# Designing a minibinder for a cyclophilin TM1367-like protein

The target is a cyclophilin TM1367-like domain-containing protein from Rhodospirillales.

Target sequence: MPKVKISVGRVALHVDLLDTPTAQAILAAVPFDSRATTWPGEVYFQAPVRAPLEGDALEVVQSGEIVFRSEGESIIIGYGPTPCSEGSEIRLAARANLWGRTSDDLTALSAVEAGDLVRVEAFDPA

Starting binder sequence: MESLEERYVRIFNNPAIRRKFRRRLRKGLVRLVKKGKLTFEEAEEEEKIIFEYSLDQAVMTNSVEIGLEVLDKIIKRLDK

In silico complex, binder last:
């Protein structure tokens, strides 16, 4: 499976791409830079990617599931309860396409600040 | 044709939309404080987060209706 590295401020995440149209579009667009937006439990950033909403798009994600919001053309990383969440769930405001998974510890994302530099690039473990 | 920056101007920075969101939010939060679900200080903290979050979601989904639904959903969950 191909991989990408997402750097957000001082946090680096290694994402395994799923076999989805969104994942293919993201892989074709790397490398790119962006800037982070932060809210409780989530970090997102714009990506230079167009992909339609997929039939299996998620509103609730599990930690490590990386999604793409078609309408806002942004990658969303949910790492904890958001303002939309009930209890400990990670809930998005609207459905988003699952395109990748990471096993990295996402709690470090709580240190990310709005405007932090984002870079997404192909990753080849060596 | 509309850039995301132009959408922020049209929705997030629109005084009429901001007033609509703030009125609805304050009404909900006042009710929660009266019911003992939140302290006044908690309601002030929640107001700032919910207001900006719900407006941002309206921008990111290109839907004022979804933004208001997010706002309403959060208020309902705080009423638990």
């Amino acid at each position: 499976m191909p991989k990408v590295k997402i750097s957000v401020g001082r946090v680096a995440l290694h994402v395994d791409l799923l076999d989805t149209p969104t994942a293919q579009a993201i892989l074709a667009a790397v490398p790119f830079d962006s800037r982070a937006t932060t809210w409780p439990g989530e970090v997102y950033f714009q990506a230079p990617v167009r992909a339609p909403l997929e039939g299996d798009a998620l509103e609730v994600v599990q930690s490590g599931e990386i999604v793409f919001r078609s309408e806002g053309e942004s990658i969303i990383i949910g790492y904890g309860p958001t303002p939309c969440s009930e209890g400990s769930e990670i809930r998005l405001a609207a459905r988003a396409n699952l395109w990748g998974r990471t096993s990295d510890d996402l709690t470090a994302l709580s240190a990310v600040e709005a405007g932090d530099l984002v870079r997404v690039e192909a990753f080849d473990p060596a | 044709m509309e850039s995301l920056e132009e959408r922020y101007v049209r929705i997030f920075n629109n005084p009429a939309i901001r007033r609509k969101f703030r009125r609805r939010l304050r009404k909900g939060l006042v009710r929660l404080v009266k019911k003992g679900k939140l302290t006044f200080e908690e309601a002030e903290e929640e107001e700032k987060i919910i207001f900006e979050y719900s407006l941002d979601q309206a921008v990111m989904t290109n839907s004022v209706e979804i933004g208001l639904e997010v706002l309403d959903k959060i208020i309902k969950r705080l009423d638990k």

All structures and outcomes here are computed predictions, and none has been measured in an experiment.

1. With arginine in place of Met1, the binder is predicted to bind far better. Methionine has no steady target contact, whereas arginine forms a salt bridge with the target's Glu73 and rests against its Arg50. These gains apparently outweigh having like charges close together, and the replacement is carried forward.

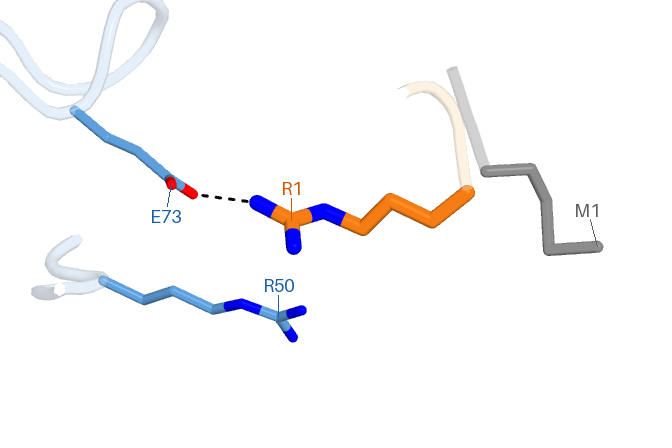
Arginine (orange) in place of Met1 (gray), with the target's Arg50 and Glu73 (blue). Throughout, dashed lines are the polar contacts of just the one model drawn; only those that persist from model to model count as bonds in the text.

2. The variant with alanine in place of Met60, modelled with the target, seems a far weaker binder. Methionine lies against the target's Tyr44, Arg69 and Gly72, with a backbone-to-backbone hydrogen bond to that glycine. Alanine keeps only the Tyr44 contact, suggesting that this patch needs a longer side chain.

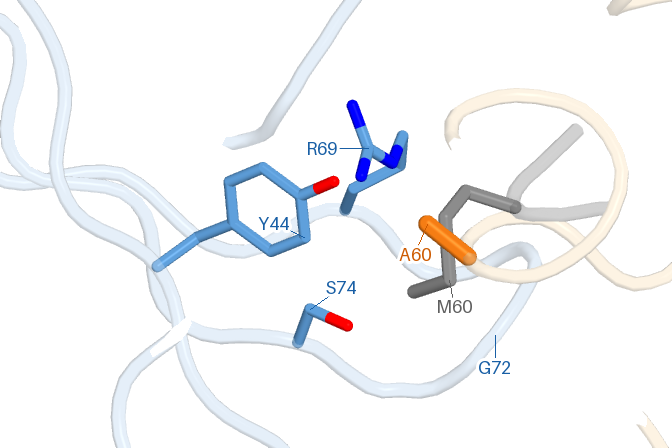
Alanine in place of Met60, with target Tyr44, Arg69 and Gly72.

3. Leucine in place of Phe51 gives a worse binder in the prediction. Neither residue steadily touches the target, so the contacts do not explain the loss. Phenylalanine may help support the binder's own fold.

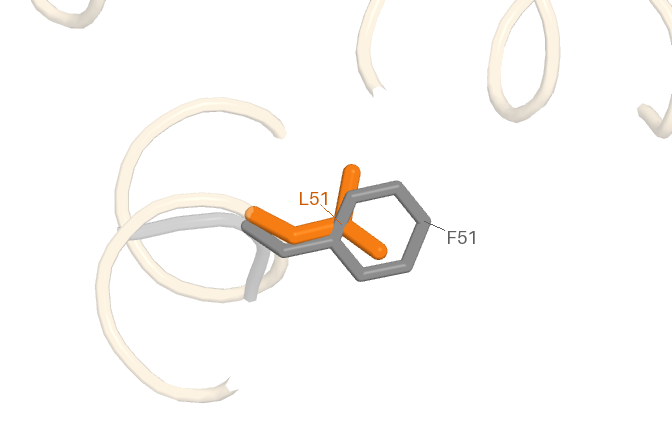
Leucine in place of Phe51, with no target residue near enough to show.

4. With tryptophan in place of both Glu52 and Asp56, and leucine in place of Tyr53, predicted binding is far worse. All three original residues sit in helix 3 and touch the target's Trp39, and the aspartate hydrogen-bonds to target Trp39 and Tyr44. The variant cannot be placed reliably on the target, and no single replacement can be blamed.

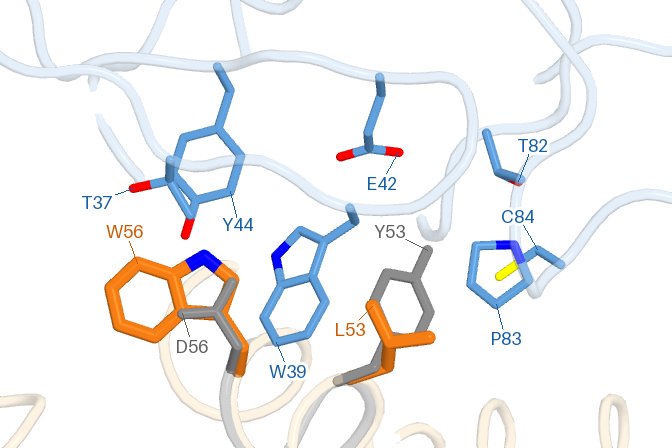
Tryptophan in place of Asp56 and leucine in place of Tyr53, overlaid on the earlier pose, with target Trp39, Tyr44 and Pro83.

5. The variant with tyrosine in place of Arg1, methionine in place of Tyr8 and phenylalanine in place of Arg77 is modelled as a much weaker binder. It removes the arginines that pair with target Glu73 and hydrogen-bond to the backbone of target Pro83, along with a tyrosine that grazes target Tyr44. Its position is too uncertain to read new contacts.

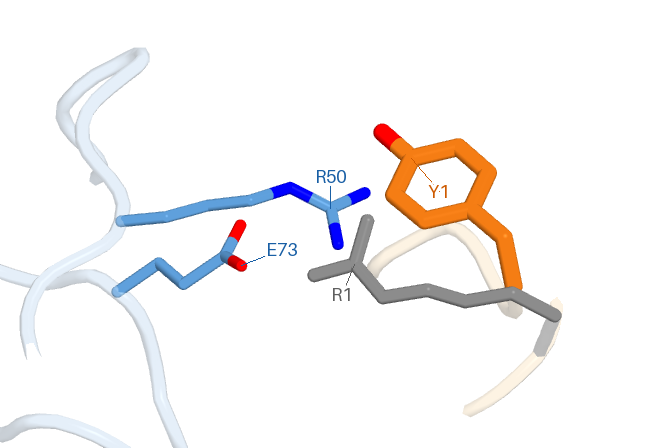
Tyrosine in place of Arg1, with target Arg50 and Glu73.

6. Asparagine in place of Leu4, in helix 1, is expected to weaken binding. It keeps leucine's contact with target Gln46 and adds a hydrogen bond there, but the binder's Arg7 loses its hydrogen bond to the backbone of target Glu71. A nonpolar side chain may suit this spot better, since burying an amide means stripping away its water.

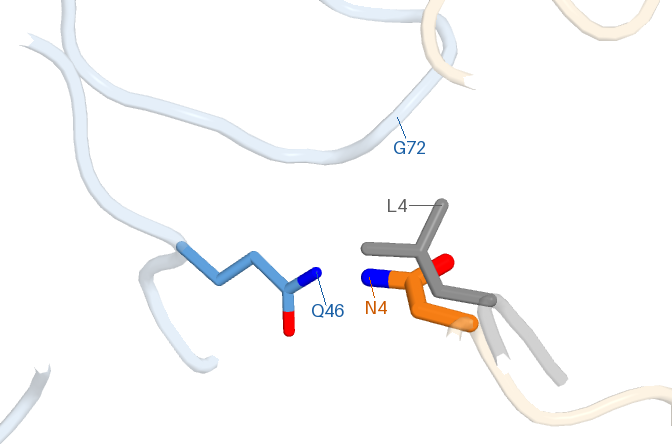
Asparagine in place of Leu4, with target Gln46 and Gly72.

7. With phenylalanine in place of Ile66, in helix 4, the binder is computed to bind worse. Isoleucine only brushes target Ala93, while the ring settles against both Ala93 and Ala94. Elsewhere, though, the binder's Arg7 loses its bonds to target Glu71, and its Arg1 stops packing against target Arg50. The local gain may come at the cost of the wider fit.

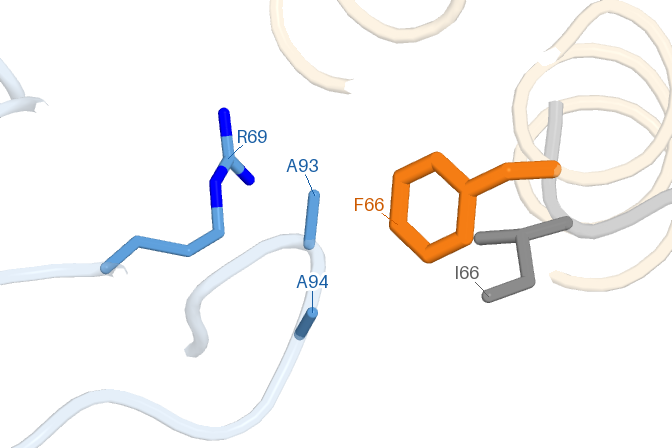
Phenylalanine in place of Ile66, with target Arg69, Ala93 and Ala94.

8. The variant with proline in place of Tyr53 appears far weaker when modelled. Tyrosine spans the target's Trp39, Pro83 and Cys84, but proline reaches only Trp39, and the binder's Asp56 loses its hold on that tryptophan. Proline also lacks the backbone NH that a helix relies on, so it may distort helix 3.

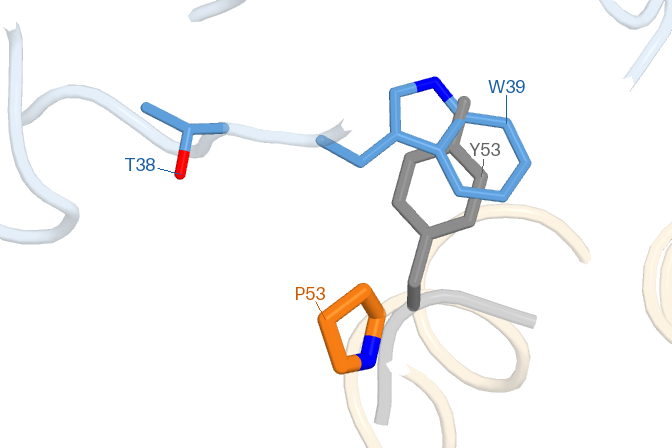
Proline in place of Tyr53, with the old binder overlaid on the new pose beside target Thr38 and Trp39.

9. Leucine in place of Gln57 makes a far worse binder by prediction. Glutamine sits against target Ala93, and the leucine variant finds no dependable binding position. That contact alone does not explain the drop, though a polar side chain may be better suited near the target's charged Glu42 and Arg69.

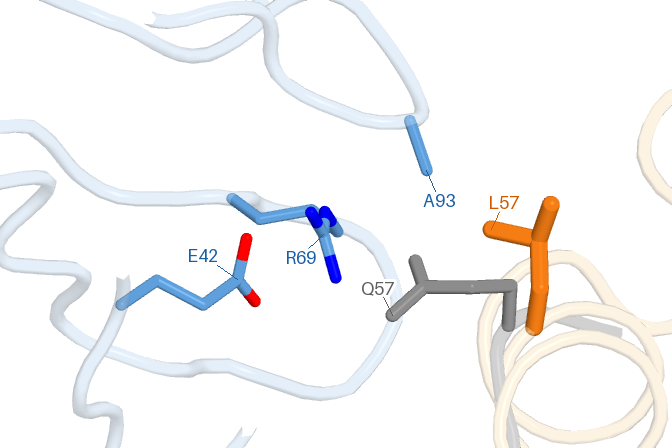
Leucine in place of Gln57, with target Glu42, Arg69 and Ala93.

10. With phenylalanine in place of Tyr53, the binder is expected to bind less well. Both rings touch the target's Trp39, Pro83 and Cys84, so the contacts offer no explanation. The hydroxyl seems to matter, although its hydrogen bond to target Glu42 in the starting design is already absent from the best design so far.

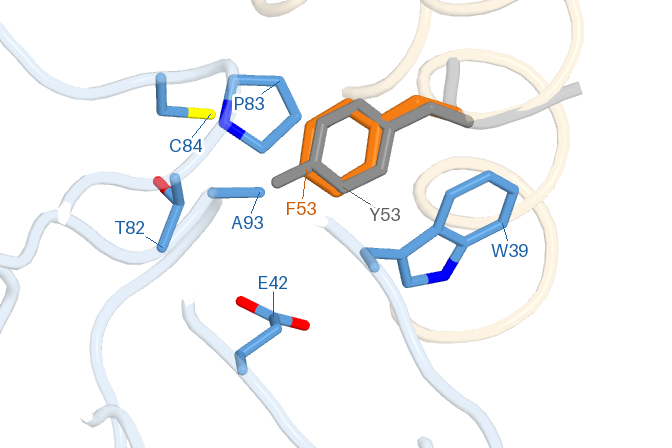
Phenylalanine in place of Tyr53, with target Trp39, Glu42, Pro83 and Cys84.

11. The variant with phenylalanine in place of Arg7, leucine in place of Tyr8 and asparagine in place of Asp56 is modelled as far weaker. It gives up the arginine that bonds to target Glu71 and neutralizes the aspartate that bonds to target Trp39 and Tyr44. Either loss could matter, but the effects cannot be separated, and the new pose is uncertain.

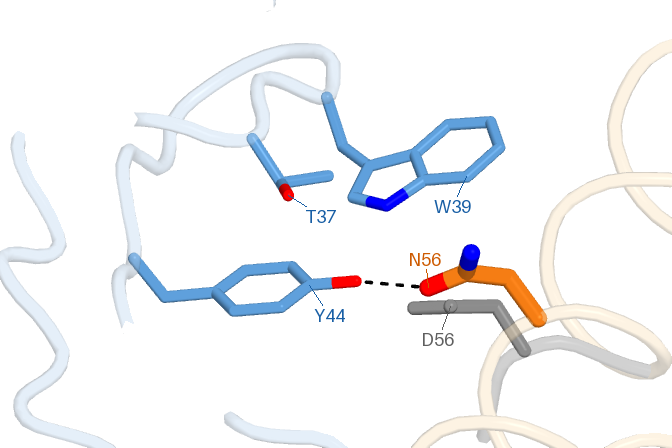
Asparagine in place of Asp56, with target Thr37, Trp39 and Tyr44.

12. Isoleucine in place of Leu4 yields a better predicted binder. It keeps the contact with target Gln46 and also reaches target Gly72. The binder's Tyr8 gains a hydrogen bond to target Tyr44, while its Arg7 loses the salt bridge to target Glu71. Branching closer to the backbone probably fits this surface better, and the variant becomes the best design so far.

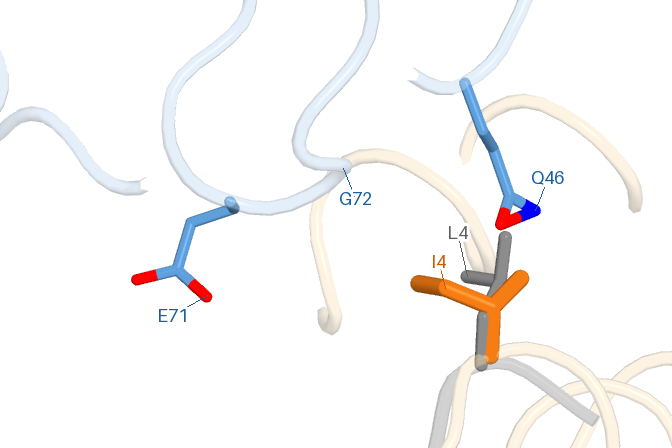
Isoleucine in place of Leu4, with target Gln46, Glu71 and Gly72.

13. With tyrosine in place of Arg1, this time alone, computed binding is far worse. Tyrosine still leans on target Arg50 and hydrogen-bonds to it and to target Glu73, but it cannot form arginine's salt bridge. The bridge from the binder's Lys73 to target Glu59 also disappears. Since methionine fares poorly here too, positive charge looks like the useful feature.

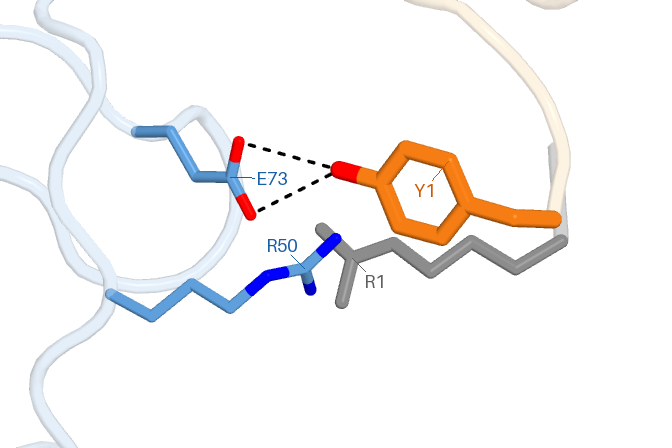
Tyrosine in place of Arg1, beside target Arg50 and Glu73.

14. The variant with phenylalanine in place of Tyr8, valine in place of Ile74 and isoleucine in place of Arg77 seems a stronger binder in the modelled complex. Phenylalanine gives up the hydrogen bond to target Tyr44, and valine keeps the contact with target Pro83. Isoleucine trades arginine's hydrogen bonds to the target backbone at Pro83 and Ser85 for packing against Cys84 and Glu86 in the same loop. The binder's Arg7 also regains its salt bridge. No one replacement can take the credit, and all three are carried forward.

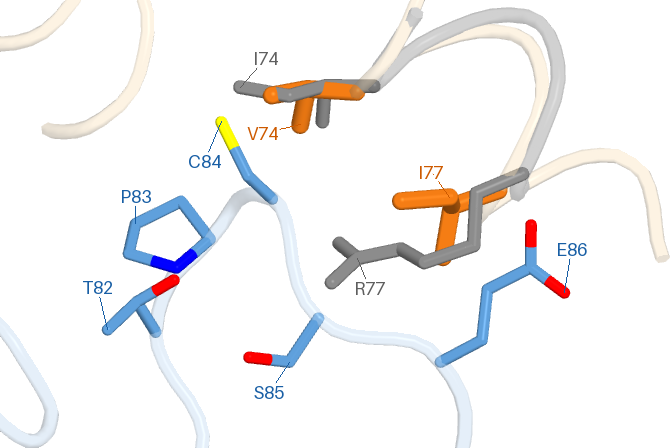
Isoleucine in place of Arg77 and valine in place of Ile74, with target Pro83, Cys84, Ser85 and Glu86.

15. Histidine in place of Arg7, aspartate in place of Glu52 and phenylalanine in place of Tyr53 together give a far worse predicted binder, with no trustworthy pose. Mostly neutral histidine is unlikely to keep the salt bridge to target Glu71, and aspartate may fall short of target Trp39. The phenylalanine is already unfavorable alone in variant 10, but its share here is unknown.

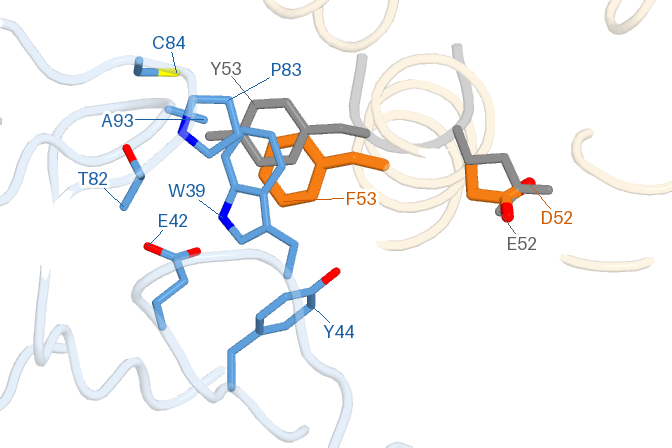
Phenylalanine in place of Tyr53 and aspartate in place of Glu52, with target Trp39, Pro83 and Cys84.

16. With phenylalanine in place of Ile4, leucine in place of Val74 and lysine in place of Ile77, the binder is predicted to bind far worse. Leucine still touches target Pro83, while lysine swaps isoleucine's packing for hydrogen bonds to the target backbone at Pro83 and Ser85. Phenylalanine keeps target Gln46 but loses Gly72, and the binder's Met60 stops packing against target Arg69 and Gly72. The ring may be too bulky, though it is not tested alone.

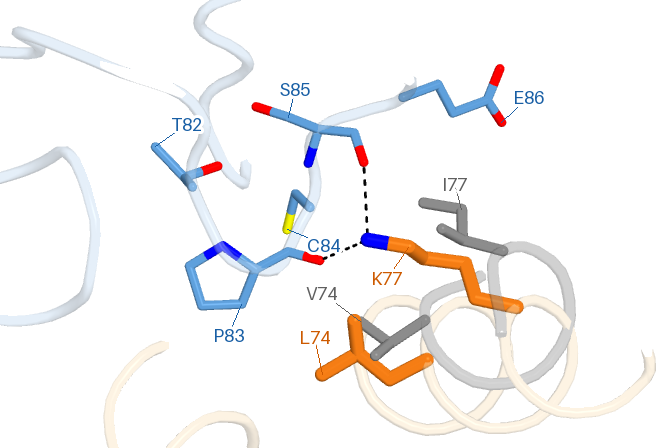
Lysine in place of Ile77 and leucine in place of Val74, with target Pro83, Cys84, Ser85 and Glu86.

17. The variant with methionine in place of Gln57, glutamate in place of Lys73 and leucine in place of Ile77 is modelled as much weaker, and its placement is unresolved. The original residues contact target Ala93, Glu59 and the loop around Cys84, respectively. Glutamate could turn lysine's salt bridge with Glu59 into repulsion, but the other replacements may contribute too.

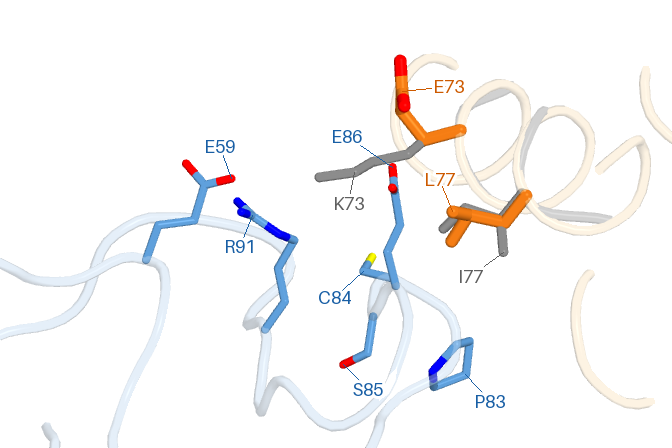
Leucine in place of Ile77 and glutamate in place of Lys73, overlaid on the earlier pose, with target Glu59, Cys84, Glu86 and Arg91.

The best design overall is variant 14, which is predicted to bind far better than the start and has a confidently modelled interface. Its new residues are Arg1, Ile4, Phe8, Val74 and Ile77.

Final binder sequence: RESIEERFVRIFNNPAIRRKFRRRLRKGLVRLVKKGKLTFEEAEEEEKIIFEYSLDQAVMTNSVEIGLEVLDKVIKILDK

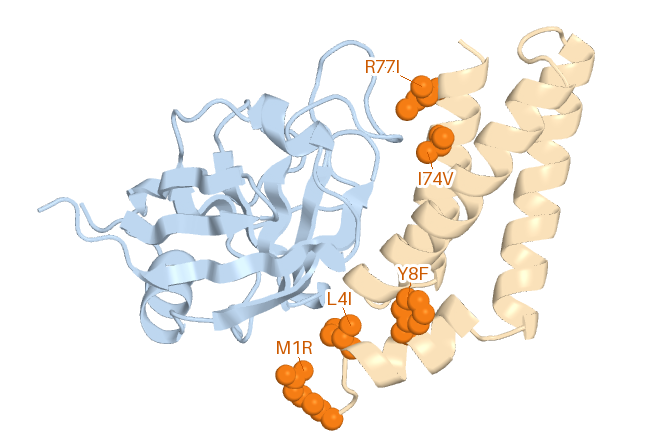
The final complex, with the target in pale blue, the binder in pale orange and the side chains that differ from the start as orange spheres.

The predictions favor a binder centered on helix 3. It has tyrosine at 53 against the target's Trp39, Pro83 and Cys84, glutamine at 57 beside target Ala93, and a long methionine at 60 across target Tyr44, Arg69 and Gly72. Near the binder's N terminus, they favor a positive arginine at 1 for target Glu73 and a nonpolar, beta-branched isoleucine at 4 for target Gln46 and Gly72.

Other preferences rest on combined replacements and are less certain. These are aspartate at 56 for hydrogen bonds to target Trp39 and Tyr44, positive side chains at 7 and 73 for target Glu71 and Glu59, and branched nonpolar ones at 74 and 77 for the target's Pro83 loop.

The predictions argue against shrinking the binder's Met60, removing the charge of its Arg1, or putting proline or even phenylalanine at 53. They also disfavor asparagine at 4, leucine at 51 or 57, and phenylalanine at 66, where extra local contact comes with losses elsewhere.